A nanobody against the helices and strand of a bacterial monooxygenase

A surface made of helices and a strand poses two chemical problems. The helices have largely satisfied their own backbone hydrogen bonds and must be recognized mainly through side chains, while an exposed strand can also offer its backbone to a partner. The target here, an antibiotic biosynthesis monooxygenase from Acidobacteriota, presents both, and the binder is a 123-residue nanobody. No assay stands behind this account; every structure and every effect on binding is a model's prediction.

Target sequence: MAKMVLGVVARILAKPGRVVVVREGLTALLAPTRREPGCVTYQLMQNAQDPSDFTFYEQWTDAAALDAHSQSAHIAAAFSQLGDHLAAPPAVRRYSYIQP

Starting nanobody: QVQLQESGGGLVQAGGSLRLSCTASGRTSGRLAMGWFRQAPGKEREFVATVIWKDDSTDYADSVKGRFTISRDNAKNTVYLQMNSLKPEDTAVYYCAALVFSRDEVYQYRPYWGQGTQVTVSS

A model of the two together, with the target as the first chain:
Amino acid sequence: MAKMVLGVVARILAKPGRVVVVREGLTALLAPTRREPGCVTYQLMQNAQDPSDFTFYEQWTDAAALDAHSQSAHIAAAFSQLGDHLAAPPAVRRYSYIQP
Amino acid sequence: QVQLQESGGGLVQAGGSLRLSCTASGRTSGRLAMGWFRQAPGKEREFVATVIWKDDSTDYADSVKGRFTISRDNAKNTVYLQMNSLKPEDTAVYYCAALVFSRDEVYQYRPYWGQGTQVTVSS
Repeated sequence: MAKMVLGVVARILAKPGRVVVVREGLTALLAPTRREPGCVTYQLMQNAQDPSDFTFYEQWTDAAALDAHSQSAHIAAAFSQLGDHLAAPPAVRRYSYIQP
Repeated sequence: QVQLQESGGGLVQAGGSLRLSCTASGRTSGRLAMGWFRQAPGKEREFVATVIWKDDSTDYADSVKGRFTISRDNAKNTVYLQMNSLKPEDTAVYYCAALVFSRDEVYQYRPYWGQGTQVTVSS
């Protein structure tokens, strides 16, 4: 059976002066997301040369699990409260892994 | 492609109450939450309250907990903010906000904002 894991990169940019509140809001997503059915990997990273630049690195078992995550209550709660602290809307890219 | 219209602002004495309304129109598919922010003169806009569309859960800024209540009426596509025990420090322009998960060009969590309604609390 071929591997069916989906990769996701989500990019979140904080406005100047808002790094701490954004980091705290994004960190609060880790535990509830990791408990979701179909979450394989959910990691928050901060750009080593730009502390305002955050990335979620994610893996999901299938598109249905990822769709449920995108519309989950904890995602809605976090981003509905963080919106004015962000320099741009959070952007999400979904990927299929390339098999050699 | 969501339009938000606020109403209900005005002048009220400290200790009084006021109810704000926000009606959404246009494309509402993908809506995840609606809520309120406020901006006092010389300050940055701050979160006040949100209601989550999926499960009706709510959350509030610490400064308003126990005094403000957010609610919604799906039939009217409207959210309300009931503001009780108002203080002069609640004076601000109040903005309605909606969060929408968009798949049109790119996947993103797009905020939409109303034009704001003034609340003034006199002492």

Numbering is sequential along each chain and follows no antibody scheme. At the outset, the binder's CDR1 and CDR2 lie against a helical stretch of the target from Q71 to Q81. CDR3 covers part of that stretch and reaches the target's strand at V92 and R94, while the framework forms salt bridges with the target's R18 and D84. All mutations are in the binder, and each variant is built on and compared with the incumbent, the best design so far.

Following L99→W, the complex shows greatly impaired predicted binding. The binder's L99, in CDR3, rests against the target's F79 and S80, and with tryptophan there the model finds no reliable placement for the nanobody. An indole is hydrophobic but much larger than leucine, so the space beside this helix may be too small for it.

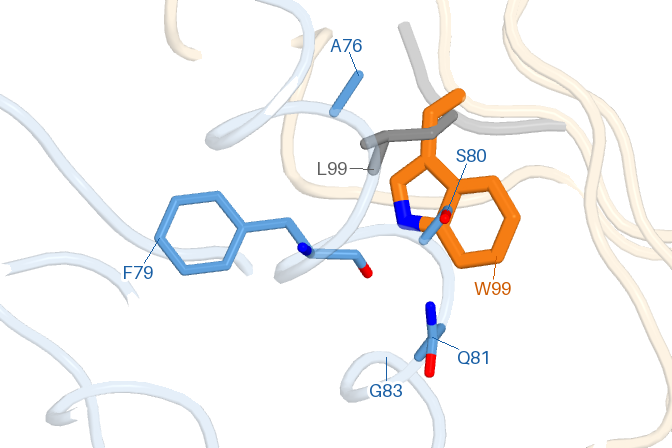
L99→W overlaid on the earlier pose near target residues F79 and S80, with the old side chain gray, the new one orange and the target blue. In every panel, a dashed line is a polar contact in that particular model; the text counts only contacts that most of the models share.

Once L32→I/R110→K is introduced, binding is expected to fall far below the incumbent's. In CDR1, isoleucine keeps leucine's contacts with the target's Q71 and A76, and CDR3 position 110 has no stable contact as either residue. The binder's T50 does stop packing against the target's Q81, but that hardly explains so large a decline, and neither mutation can be singled out.

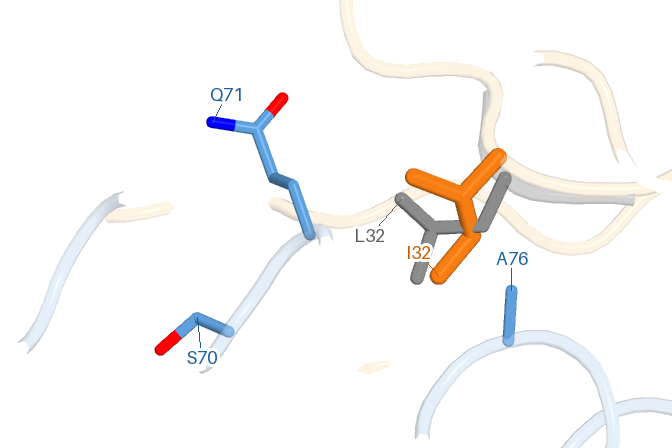
L32→I beside the target's S70, Q71 and A76.

If L99→N were made, binding would probably be severely compromised. Leucine's packing against the target's F79 and S80 gives way to an uncertain binding mode. Asparagine is close to leucine in size, which suggests that avoiding bulk is not enough: its amide would have to shed water to sit against a phenyl ring.

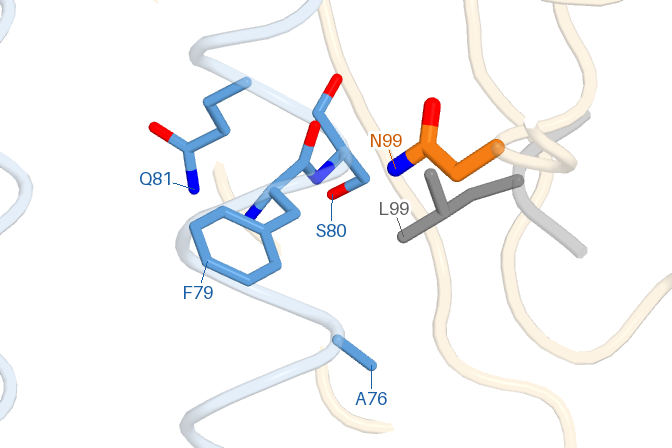
L99→N overlaid on the earlier pose near the target's A76, F79 and S80.

I52→M/F101→I, applied to this binder, yields a much looser predicted complex. The binder's I52, in CDR2, covers the target's A73, A76 and A77, and its F101, in CDR3, lies against the target's S70 and Q71. The variant has no dependable pose. Both replacements are nonpolar, so shape is the likely issue, whether from the flexible methionine, the missing ring or both.

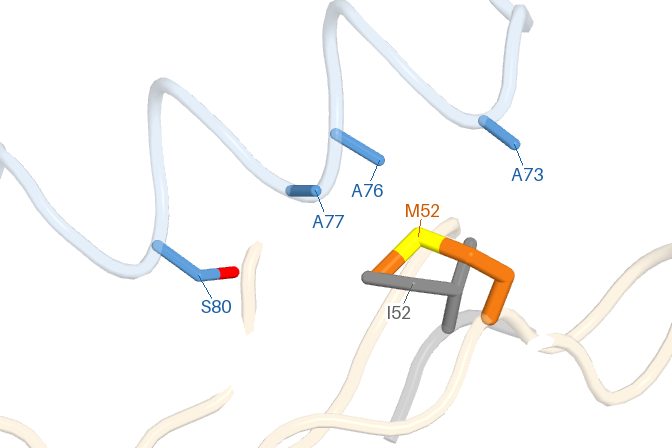
I52→M beside the target's A73, A76, A77 and S80.

The binder bearing I52→V is predicted to engage the target about as tightly as the incumbent, which is retained. Valine touches the same target alanines as isoleucine, A73, A76 and A77. It keeps the branch at the β-carbon and lacks only a terminal carbon, which this shallow nonpolar patch apparently does not need.

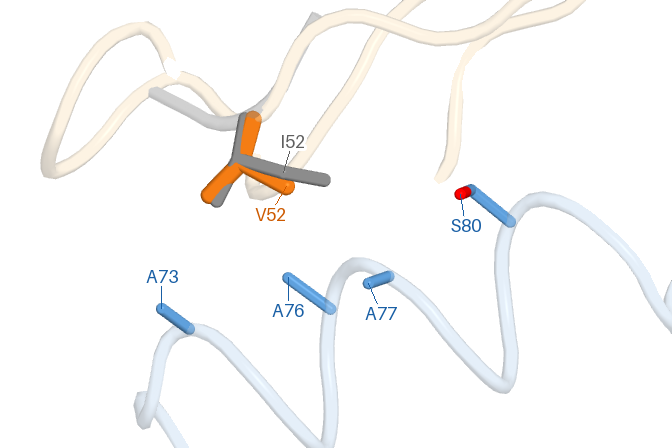
I52→V beside the target's A73, A76, A77 and S80.

Assuming the binder acquires L99→R/Y107→F, the modelled complex will be far less stable. The incumbent packs L99 on the target's F79 and S80, and Y107, also in CDR3, on the target's V92 and R94; the variant cannot be placed with confidence. A long, charged side chain at 99 is the natural suspect, given the earlier results there, but the loss of the tyrosine hydroxyl is not tested separately.

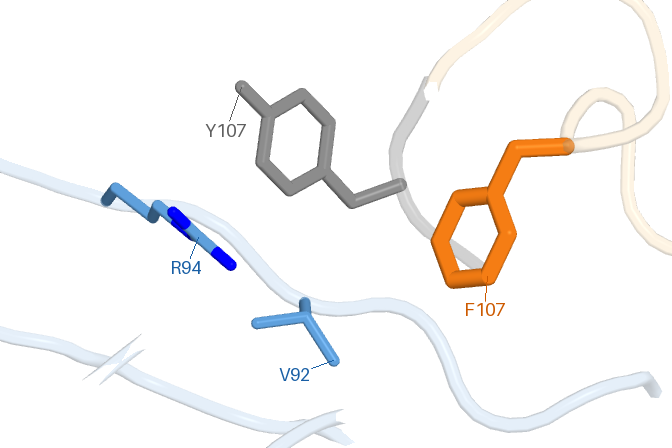
Y107→F overlaid on the earlier pose near the target's V92 and R94.

Following L32→Y/Y109→S, computed binding is heavily impaired. The binder's Y109, in CDR3, hydrogen-bonds to the backbone of the target's S70 and packs against S70, I75 and F79. Serine keeps a hydroxyl but has neither the reach nor the ring, while tyrosine at 32 adds bulk beside the target's Q71 and A76. Either could explain why no clear pose emerges.

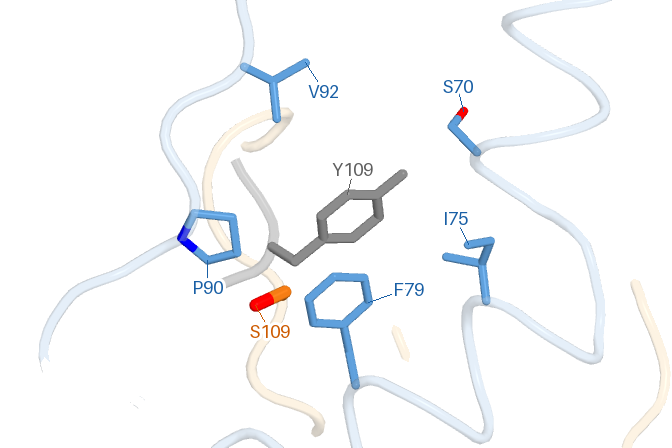
Y109→S among the target's S70, I75, F79, P90 and V92.

Once D55→N is made, binding is expected to decrease sharply. The binder's D55, in CDR2, only grazes the target's A73, yet the asparagine variant has no trustworthy pose. The contacts do not explain this, although the carboxylate might help to shape its own loop.

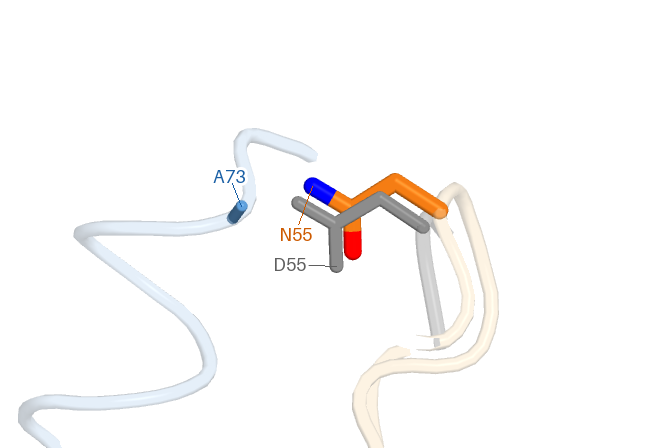
D55→N near the target's A73.

If Q108→E/Y109→F were made, binding would probably be badly compromised. The binder's Q108 only brushes the target's P90, and glutamate adds a charge there. Phenylalanine keeps the ring at 109 but cannot form tyrosine's hydrogen bond to the backbone of the target's S70. That bond is a plausible reason for the unresolved pose, though the new charge may also contribute.

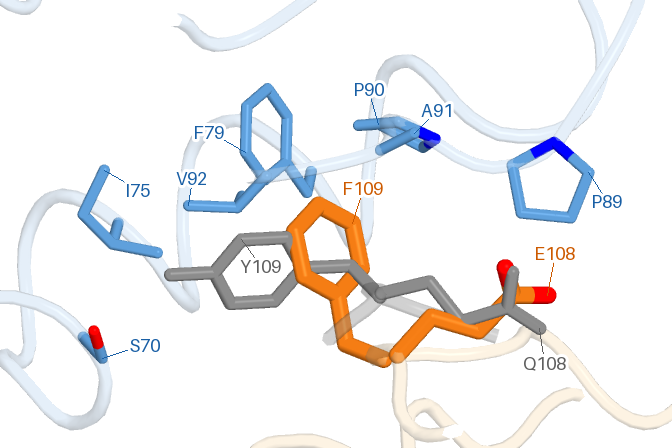
Q108→E/Y109→F overlaid on the earlier pose near the target's S70, I75, F79 and P90.

Y107→W, applied to this binder, yields a tighter predicted complex and becomes the incumbent. Tryptophan keeps tyrosine's packing on the target's V92 and R94, reaches L66 as well, and forms a backbone-to-backbone hydrogen bond with V92. Nearby, the binder's Q108 and R110 now pack on the target's A91 and P89, respectively. The broader ring seems to bridge helix and strand, settling CDR3 where its main chain can pair with the target's.

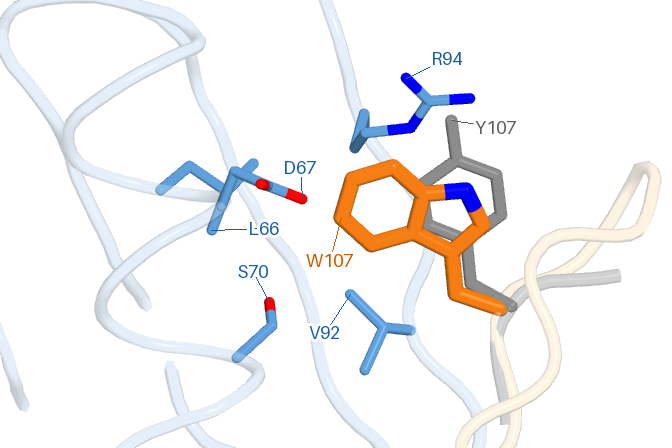
Y107→W among the target's L66, D67, S70, V92 and R94.

The binder bearing L32→N/P111→V is predicted to engage the target far less tightly than the new incumbent, and its placement is uncertain. Asparagine puts a polar group where leucine meets the target's Q71 and A76. Valine removes a backbone constraint from CDR3, at a proline that only skims the target's P89. This variant alone cannot separate the effects.

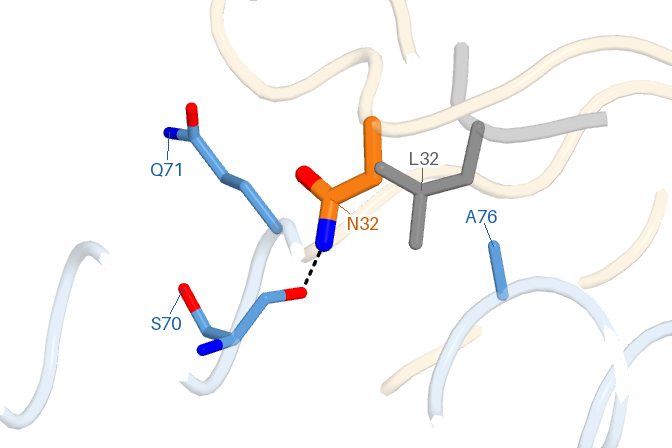
L32→N beside the target's S70, Q71 and A76.

Assuming the binder acquires L32→N/K54→R, the complex is expected to be much less stable. Again no reliable pose appears. The binder's K54, in CDR2, lightly touches the target's Q71, S72 and A73, and arginine preserves its charge. The mutation shared with the previous variant, L32→N, draws suspicion without yet being isolated.

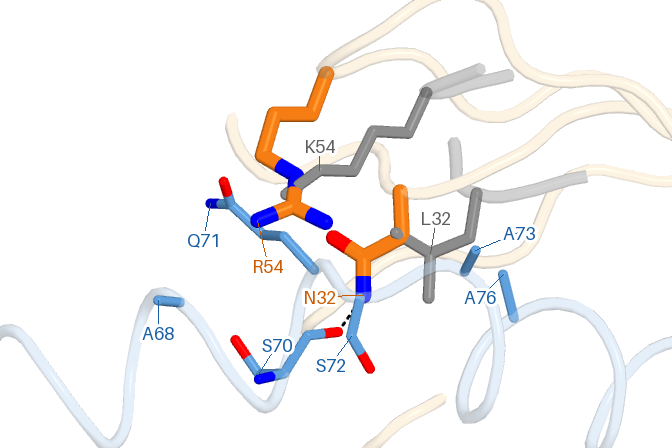
L32→N/K54→R near the target's Q71, S72, A73 and A76.

Following K54→R alone, the complex shows strongly impaired predicted binding. Arginine retains only a glancing contact with the target's Q71, losing lysine's faint ones with S72 and A73. So small a difference does not account for the outcome, but the previous result can no longer be laid on position 32 alone.

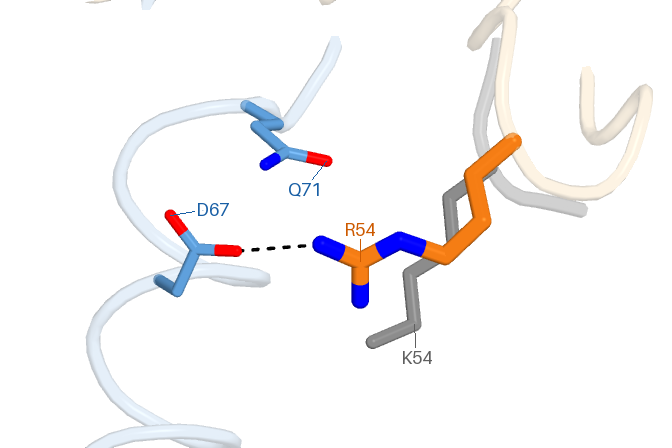
K54→R near the target's D67 and Q71, with the earlier binder overlaid on the new pose.

Once R110→K is introduced, binding is expected to stay roughly level, and the incumbent stands. Lysine packs on the target's P89 as arginine does, and the binder's P111 joins that contact. Either long side chain seems to serve. In hindsight this points to L32→I in the earlier pairing, although that variant lacked W107.

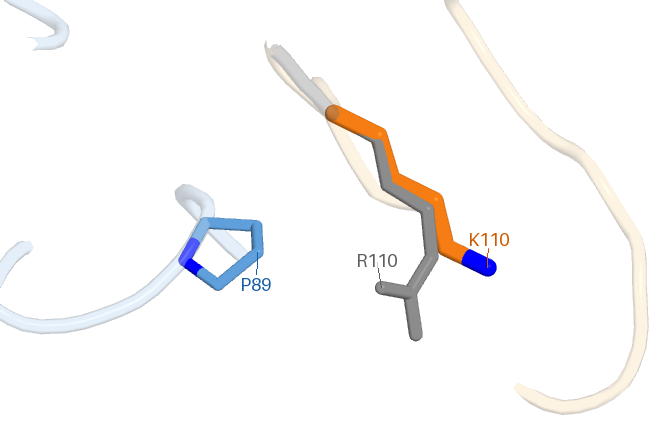
R110→K beside the target's P89.

If P111→V were made, binding would probably be little affected, so proline stays. Valine trades a faint contact with the target's P89 for faint ones with F79 and G83, and the binder's Q108 stops packing on the target's A91. The proline ring appears dispensable at this peripheral position.

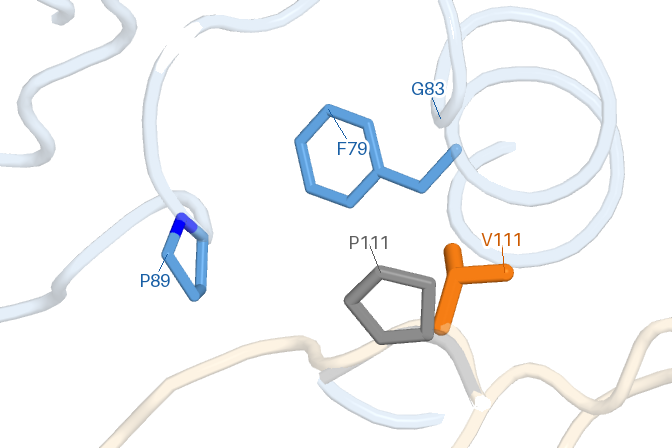
P111→V near the target's F79, G83 and P89.

L32→N, applied by itself, yields a far looser predicted complex with no well-defined pose. This mutation is therefore sufficient for a large loss. Leucine presumably shields the target's A76 and the methylenes of Q71 as an amide cannot. Since the variants with isoleucine and tyrosine also fare poorly, each alongside another mutation, leucine's particular shape may matter too.

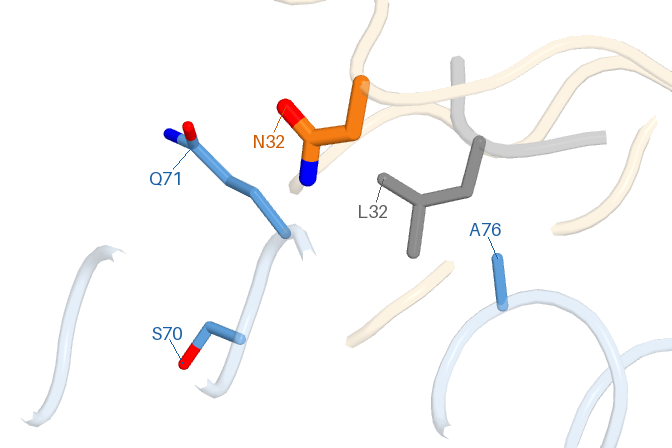
The single mutation L32→N beside the target's S70, Q71 and A76.

The binder bearing I52→V/Y109→W is predicted to engage the target much less tightly than the incumbent and cannot be placed reliably. In the incumbent, Y109 keeps its original contacts and also meets the target's P90, through both packing and a backbone hydrogen bond. Valine at 52 is tolerated in the starting design, so tryptophan is the likelier cause. Like serine and phenylalanine, it cannot put a hydroxyl where tyrosine does, at the backbone of the target's S70.

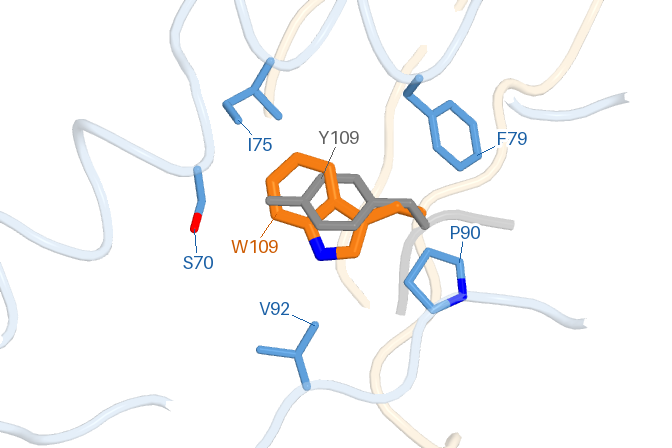
Y109→W among the target's S70, I75, F79, P90 and V92.

Assuming the binder acquires K54→R/D104→G, the modelled complex will be more stable, and this variant becomes the incumbent. Arginine now hydrogen-bonds to the backbone of the target's Q71. In CDR3, D104 has no lasting contact, whereas glycine forms a backbone hydrogen bond to the target's R94. The binder's V106 gains packing on the target's R93, while W107 and Q108 give up packing on the target's V92 and A91. Glycine's freedom may let the loop follow the strand more closely. Since K54→R alone is unfavorable, the gain appears to require D104→G, but whether glycine would suffice without the arginine is untested.

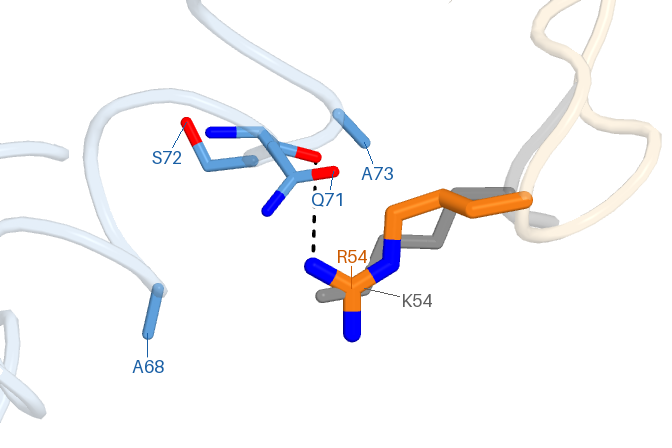
K54→R near the target's A68, Q71, S72 and A73.

The best design overall carries K54→R/D104→G/Y107→W. It is predicted to bind far better than the starting nanobody, and its interface is modelled with confidence.

Final nanobody: QVQLQESGGGLVQAGGSLRLSCTASGRTSGRLAMGWFRQAPGKEREFVATVIWRDDSTDYADSVKGRFTISRDNAKNTVYLQMNSLKPEDTAVYYCAALVFSRGEVWQYRPYWGQGTQVTVSS

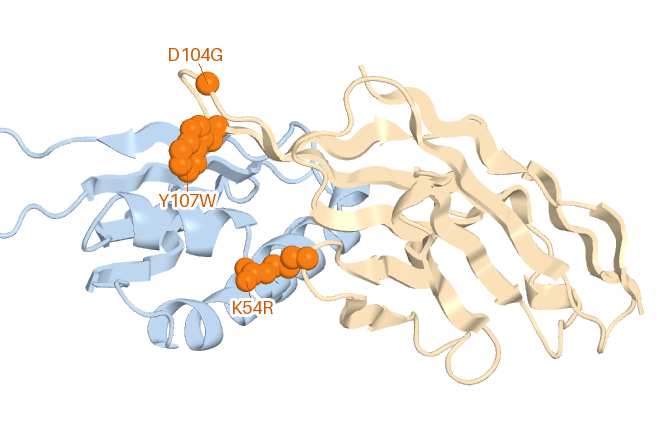
The whole final complex, with the target pale blue, the binder pale orange and the side chains that differ from the start as orange spheres.

On the target's helices, the predictions favor closely fitted nonpolar side chains: leucine at binder position 32 against Q71 and A76, leucine at 99 against F79 and S80, and isoleucine or valine at 52 over the alanines. They favor keeping the binder's F101 and especially Y109, which combines packing with a hydrogen bond to the target's S70, though both are varied only in pairs. The binder's salt bridges from E44, R45 and R103 to the target's R18, D84 and D67, and its hydrogen bonds from T50 and D59 to the target's S80 and Q81, persist but are never tested.

Along the target's strand, the predictions favor tryptophan at binder position 107 and a CDR3 backbone able to hydrogen-bond with the target's P90, V92 and R94, with glycine at 104 accompanying arginine at 54. Binder positions 110 and 111 tolerate the modest changes tried. The predictions argue against polar or bulkier residues at 32 and 99, against replacing Y109, and against assuming that a conservative change at the rim, such as D55→N or K54→R alone, is harmless.